Interviewer: An arginine on a target loop offers a binder both a positive charge and a flat face to lean on. The protein is a ChrR-like cupin domain-containing protein from Actinomycetes, possibly just one domain of it.

The target sequence is: MGPSAISTGRDDLGKVMVRTAADLAVEPWEDLRGIEGATHKVLWQSGATVLGLIRVEAGRSKPAHTHHGAHHHMLITRGSCVMLGQRVDEGSYVYVPPGVEHAVDDVGPDGVEFFYTYRPVEVGPAADDGQVVAHPV

The starting minibinder, 65 residues long, is: MRLLKIFLFDVQDKDGDKYQATVFVFEDDNGNIEAVPQDSYAGEEVDDEELSEELEEEAKELYRR

Structure prediction before any mutation:
Amino acid sequence: MGPSAISTGRDDLGKVMVRTAADLAVEPWEDLRGIEGATHKVLWQSGATVLGLIRVEAGRSKPAHTHHGAHHHMLITRGSCVMLGQRVDEGSYVYVPPGVEHAVDDVGPDGVEFFYTYRPVEVGPAADDGQVVAHPV
Amino acid sequence: MRLLKIFLFDVQDKDGDKYQATVFVFEDDNGNIEAVPQDSYAGEEVDDEELSEELEEEAKELYRR
């Protein structure tokens, strides 16, 4: 395989999914590539739309980054950190629009975990539909 | 800047690391087509320069079809 191949990606669209807390507890956390102390679980994905969980260990951080084509919604489910200059903890909601740099800083002593979404922007009136993988609905 | 298209690629970088990359294709304010490859989950830009250039070129080529 060369350096790249078109990915069809995971396609959870249209499928009923229930994962109880007990189900999730036994699923392994996967390393978040290139970020020590950060792990994730993908709960649902269709094309570039990703819903999942991220965990960052105490004493670690997720460096500043920007989502160029996606809205990033987060709900803190455990622990605390600083996002966009403000400490957030369990129950906090954070929204970052496309093009806005953000990081997970100053992670609290119990780490931080959050539910997140990467929700692609709607593609403009160009010739092609705006899905990451163009699927007929 | 206006998003035109998003592509997903399964990639392997120069270090042998395999991952999924998302490439965002934009029209900038001057009408130029730009492509930005990122790791689909970490959100980090693709840091293998040769791989990044190949993804940009391939995404632009796919978009033009």

What are we working from?

Designer: Every structure and outcome here is computed, not measured. The arginine is target R33, which meets binder Y19 and D39. The binder's first strand pairs with the target's N-terminal strand, and binder Y41 nestles among target H40, V42, Q45 and V50. Each mutant is compared with the reference, the best design so far.

Interviewer: Edits are always in the binder. Would K to Q at position 5, with E to K at 45, mature affinity?

Designer: No, predicted affinity stays flat. K5 hydrogen-bonds to the backbone of target D129, and E45 grazes target H68. The mutant's placement is uncertain, so its contacts offer no explanation.

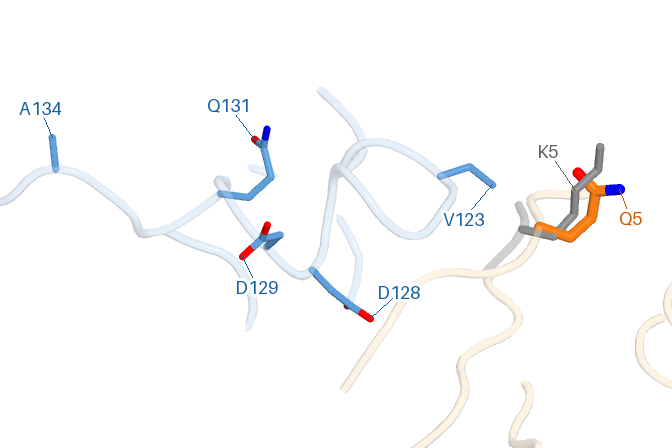
K to Q at position 5 near target D128 and D129, with the old side chain gray, the new one orange and target residues blue. Only one of the repeated predictions is pictured each time, with dashes for its possible hydrogen bonds; the description keeps to bonds found in a majority of the models.

Interviewer: Give me a call on L to Y at 8, F to T at 9 and Y to D at 19: keep, cut, or indifferent?

Designer: Cut; predicted binding worsens. L8 pairs with target S7 through its backbone, F9 covers target S4, A5 and I6, and Y19 leans on R33. No reliable pose emerges. Losing the rings at 9 and 19 may cost packing, but no edit can be singled out.

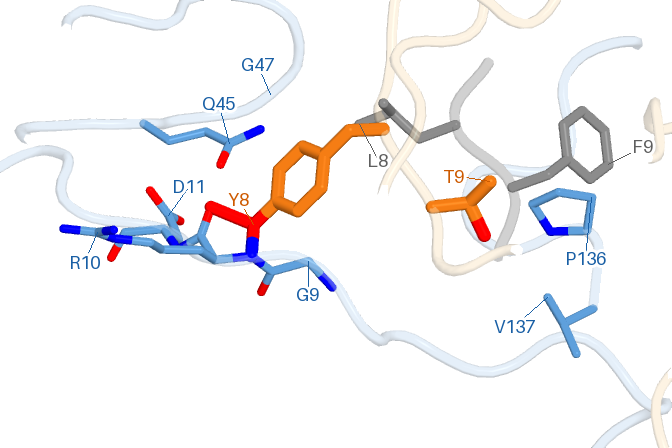
L to Y at 8 and F to T at 9, near target G9, Q45 and G47.

Interviewer: Which way does Y to F at 19, alone, shift affinity?

Designer: Neither way; predicted affinity is about unchanged. The edit removes only the hydroxyl from the ring that lies against target R33. That suggests the hydroxyl is dispensable, though the new pose is doubtful.

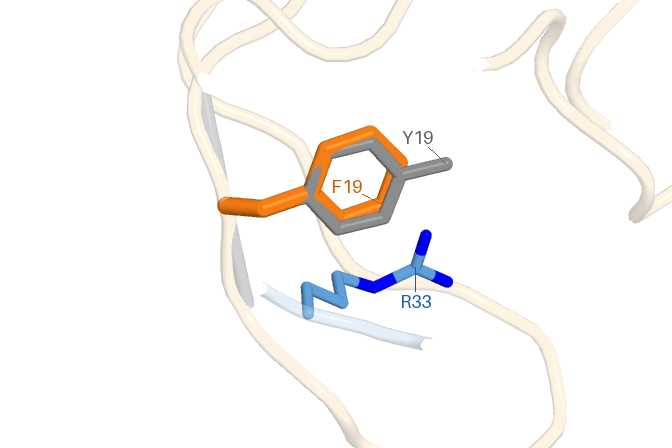
Y to F at 19, beside target R33.

Interviewer: Do L to R at 3 and I to S at 6 leave affinity intact?

Designer: No, predicted affinity drops. L3 rests on target V121 and V123, and I6 on target A48. The mutant has no dependable pose, but charged and polar replacements plausibly suit these nonpolar surfaces poorly.

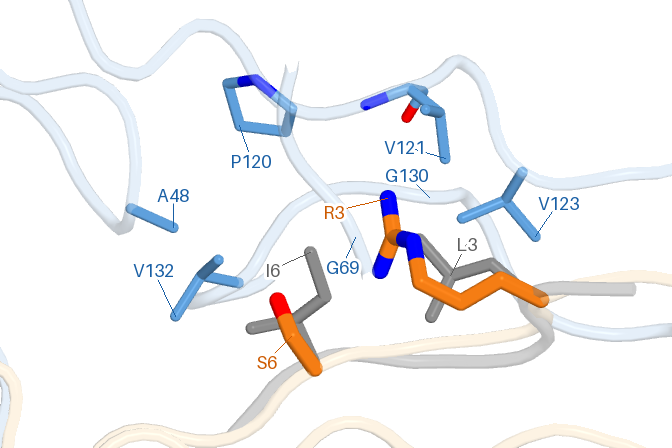
L to R at 3 and I to S at 6, laid onto the reference pose near target A48, V121 and V123.

Interviewer: Would F to D at 7 and E to D at 44 count as affinity-maturing?

Designer: No, computed affinity stays level. F7 only brushes target V132, and D7 has no lasting contact. Position 44 trades a light touch on target I35 and P63 for one on H65, while binder F9 loses target S4. Little seems to be at stake in these contacts.

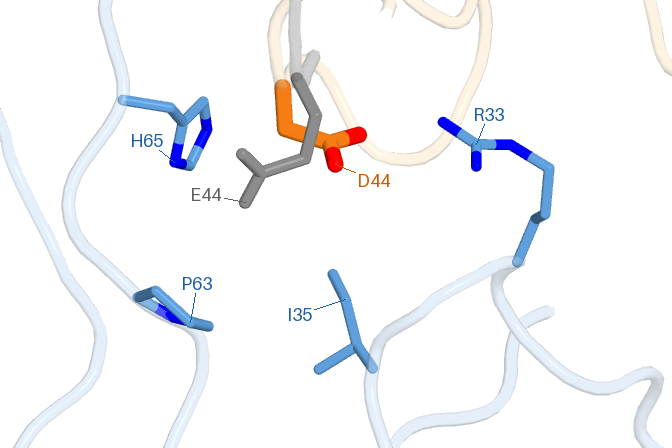
E to D at 44, near target I35, P63 and H65.

Interviewer: Keep or cut L to I at 3, F to L at 7 and E to A at 45?

Designer: Indifferent; predicted binding is flat. Position 3 stays hydrophobic, presumably suiting target V121 and V123, and the other residues had only marginal contacts. The pose is too uncertain to say more.

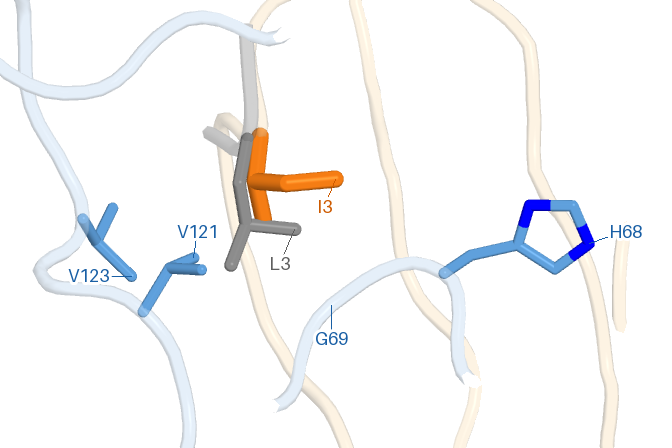
L to I at 3, near target V121 and V123.

Interviewer: Predict the direction for E to M at 44.

Designer: Neither; affinity is expected to hold. Where glutamate skims the surface, the flexible, nonpolar methionine settles against target I35, P63 and H65. Binder V11 loses target S4, however, which may offset the extra packing.

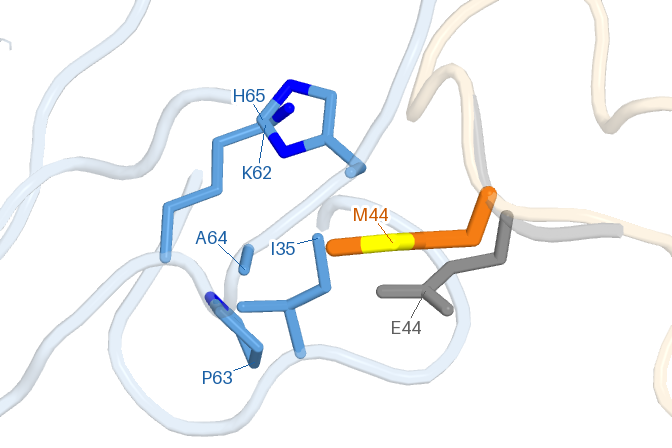
E to M at 44, beside target I35, P63 and H65.

Interviewer: Does affinity survive R to M at 2, Y to G at 19 and L to I at 62?

Designer: No, modelled affinity falls. R2 grazes target G124 and A126, Y19 lies on R33, and helix residue L62 touches target I6. The mutant cannot be placed reliably. Glycine removes the ring and may loosen the binder's strand, but the other edits could contribute.

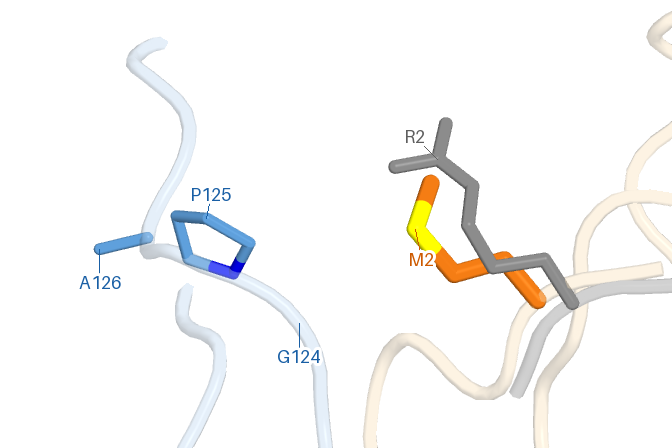
R to M at 2, near target G124, P125 and A126.

Interviewer: Is D to E at 17 a maturing change?

Designer: No, predicted affinity stays flat. The longer side chain goes from grazing target R33 to resting against it, but no salt bridge appears, which may be why the extra reach earns nothing.

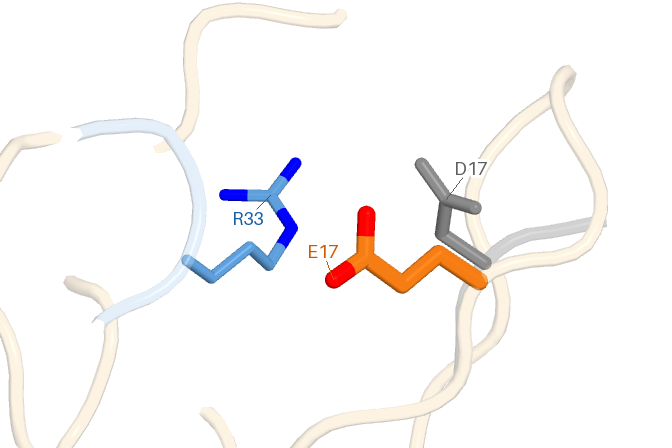
D to E at 17, beside target R33.

Interviewer: Your call on I to E at 6, L to I at 8 and Y to E at 41?

Designer: Cut; binding is predicted to weaken. Besides filling its pocket, Y41 hydrogen-bonds to target Q45 and, through its backbone, to target Y118. I6 and L8 contact target A48 and G47. No trustworthy pose remains. I suspect the acids suit these partly nonpolar sites badly, though the edits aren't separated.

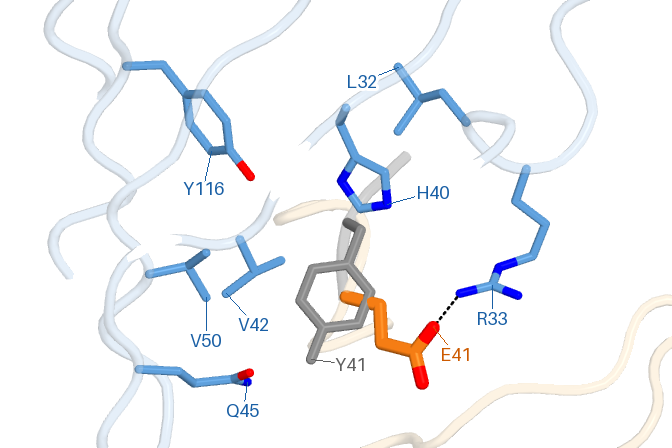
Y to E at 41, among target H40, V42, Q45 and V50.

Interviewer: Where does affinity go with Y to F at 19, A to S at 42 and E to M at 44?

Designer: Upward; predicted affinity rises, and this becomes the reference. F19 stays on target R33. S42 keeps alanine's backbone hydrogen bond to target K62 and adds contact with L32. M44 again covers target I35, P63 and H65, while binder V11 loses S4. F19 and M44 were each neutral alone, so serine or the combination may be responsible.

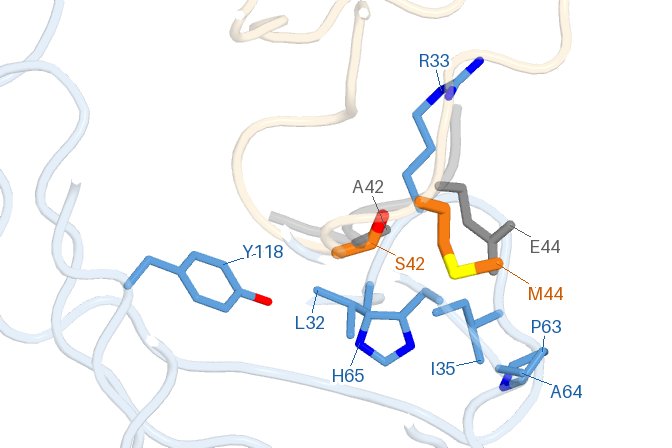
A to S at 42 and E to M at 44, near target L32, I35, P63 and H65.

Interviewer: Do L to W at 8 and F to L at 24 leave affinity intact?

Designer: Yes, predicted affinity is intact, though the pose shifts. W8 still touches target G47 and A48 but loses the backbone pairing with S7. L24 adds target H68 to G69, while binder F26 and V36 leave H68. Binder Q20 swaps its hydrogen bond to S7 for one to G47, and binder D10 and D13 gain target G9 and R33. The trades apparently cancel, and the reference stands.

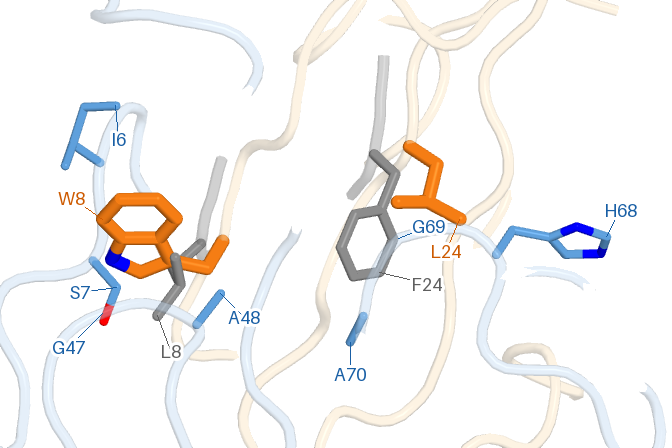
L to W at 8 and F to L at 24, near target S7, G47, H68 and G69.

Interviewer: Would F to Y at 19, with S to G at 42, mature affinity?

Designer: No, it erodes predicted affinity, and the pose becomes unclear. Tyrosine and phenylalanine were interchangeable against target R33 earlier, so suspicion falls on glycine. It has no side chain for target L32 and may slacken the loop that bonds to K62.

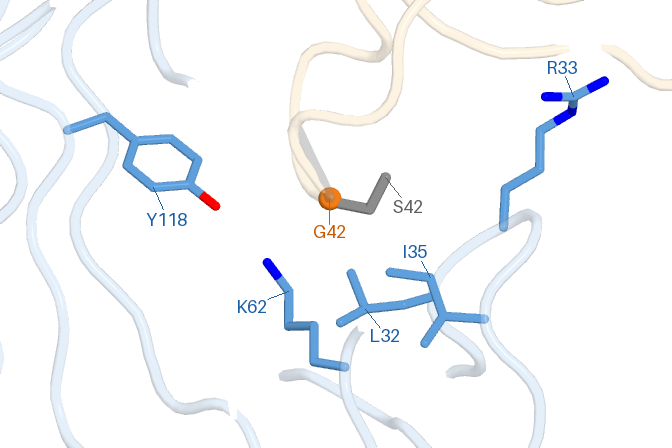
S to G at 42, near target L32, K62 and Y118.

Interviewer: Q to Y at 38: keep, cut, or indifferent?

Designer: Keep; predicted binding improves greatly, giving a new reference. Glutamine hydrogen-bonds to the backbone of target T66. Tyrosine instead bonds to the backbone of H68 and lies against H67. Binder M1 gains H68 and F24 gains H67, while V36 loses H68. This lone edit earns the credit, probably because tyrosine offers the histidine loop both a ring and a hydroxyl.

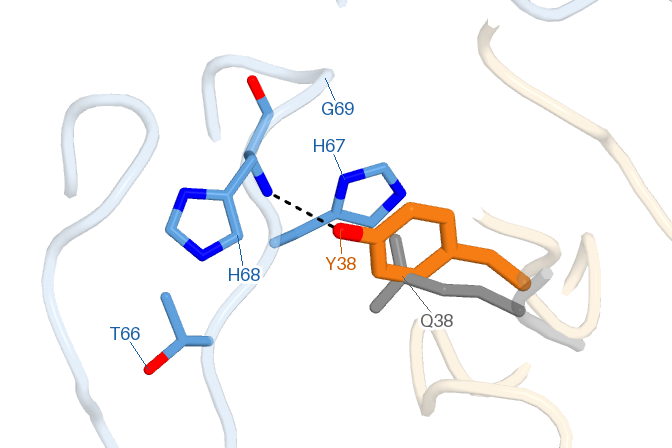
Q to Y at 38, beside target T66, H67 and H68.

Interviewer: Predict the direction for L to A at 3 and F to Y at 24.

Designer: Upward; affinity is expected to rise, and this is now the reference. Y24 keeps target H67 and G69, reaches V121 and hydrogen-bonds to the G69 backbone. A3 gives up leucine's packing but adds a backbone bond with target E122 to the one with G124. Binder R2 gains a salt bridge with E122, and binder I6 trades target P120 for V123. A smaller residue may let the backbones approach, but either edit could drive the gain.

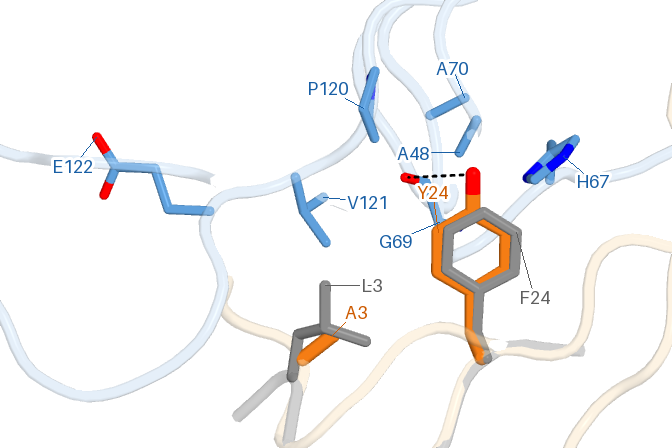
F to Y at 24 and L to A at 3, near target H67, G69, V121 and E122.

Interviewer: Is affinity intact after F to V at 7, F to Q at 19 and F to N at 26?

Designer: No, predicted affinity drops sharply. Position 7 has no stable contact either way, and Q19 still touches target R33. But N26 loses target H68, binder Y24 and Y38 both leave H67, and Y38 merely rests on H68 without its hydrogen bond. F26 may brace this aromatic cluster, though it isn't tested alone.

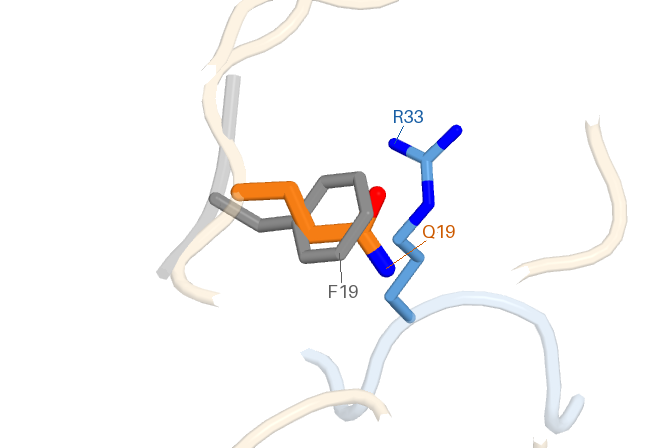
F to Q at 19, beside target R33.

Interviewer: Which design comes out best overall?

Designer: The one carrying A3, F19, Y24, Y38, S42 and M44. It is predicted to bind far better than the start, with a confidently modelled interface.

Its sequence is: MRALKIFLFDVQDKDGDKFQATVYVFEDDNGNIEAVPYDSYSGMEVDDEELSEELEEEAKELYRR

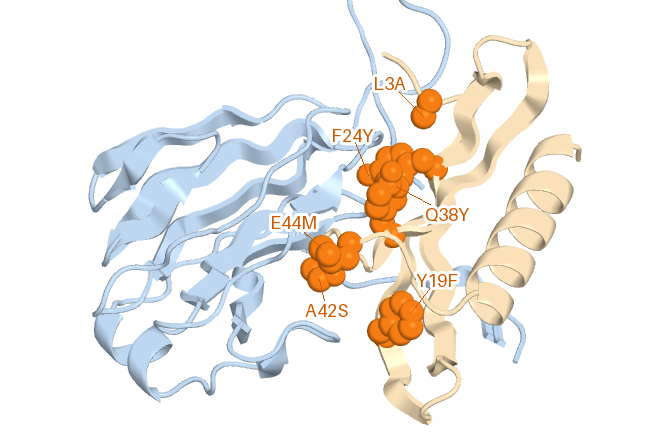
The whole final complex, with the target pale blue, the binder pale orange and side chains that differ from the start as orange spheres.

Interviewer: So what does this target want from a binder?

Designer: The predictions favor aromatics around target H67 to G69: most clearly tyrosine at binder position 38, with Y24 and F26 alongside. They favor keeping Y41 in its pocket, with S42 bonded through its backbone to target K62 and Y118, and M44 over target I35 and P63. Target R33 is met by a ring at 19 and salt bridges from binder D13, D39 and D47.

Backbone pairing holds binder L8 and D10 to target S7 and A5, and A3 to target E122 and G124. Binder I6 and F9 add nonpolar packing, and Q20 bonds to target S7 and Q45. Positions 7, 17 and 45 look tolerant.

The predictions argue against polar replacements at 6, glycine at 42, and removing the rings at 9, 19, 26 or 41, though each warning comes from mutants with several edits.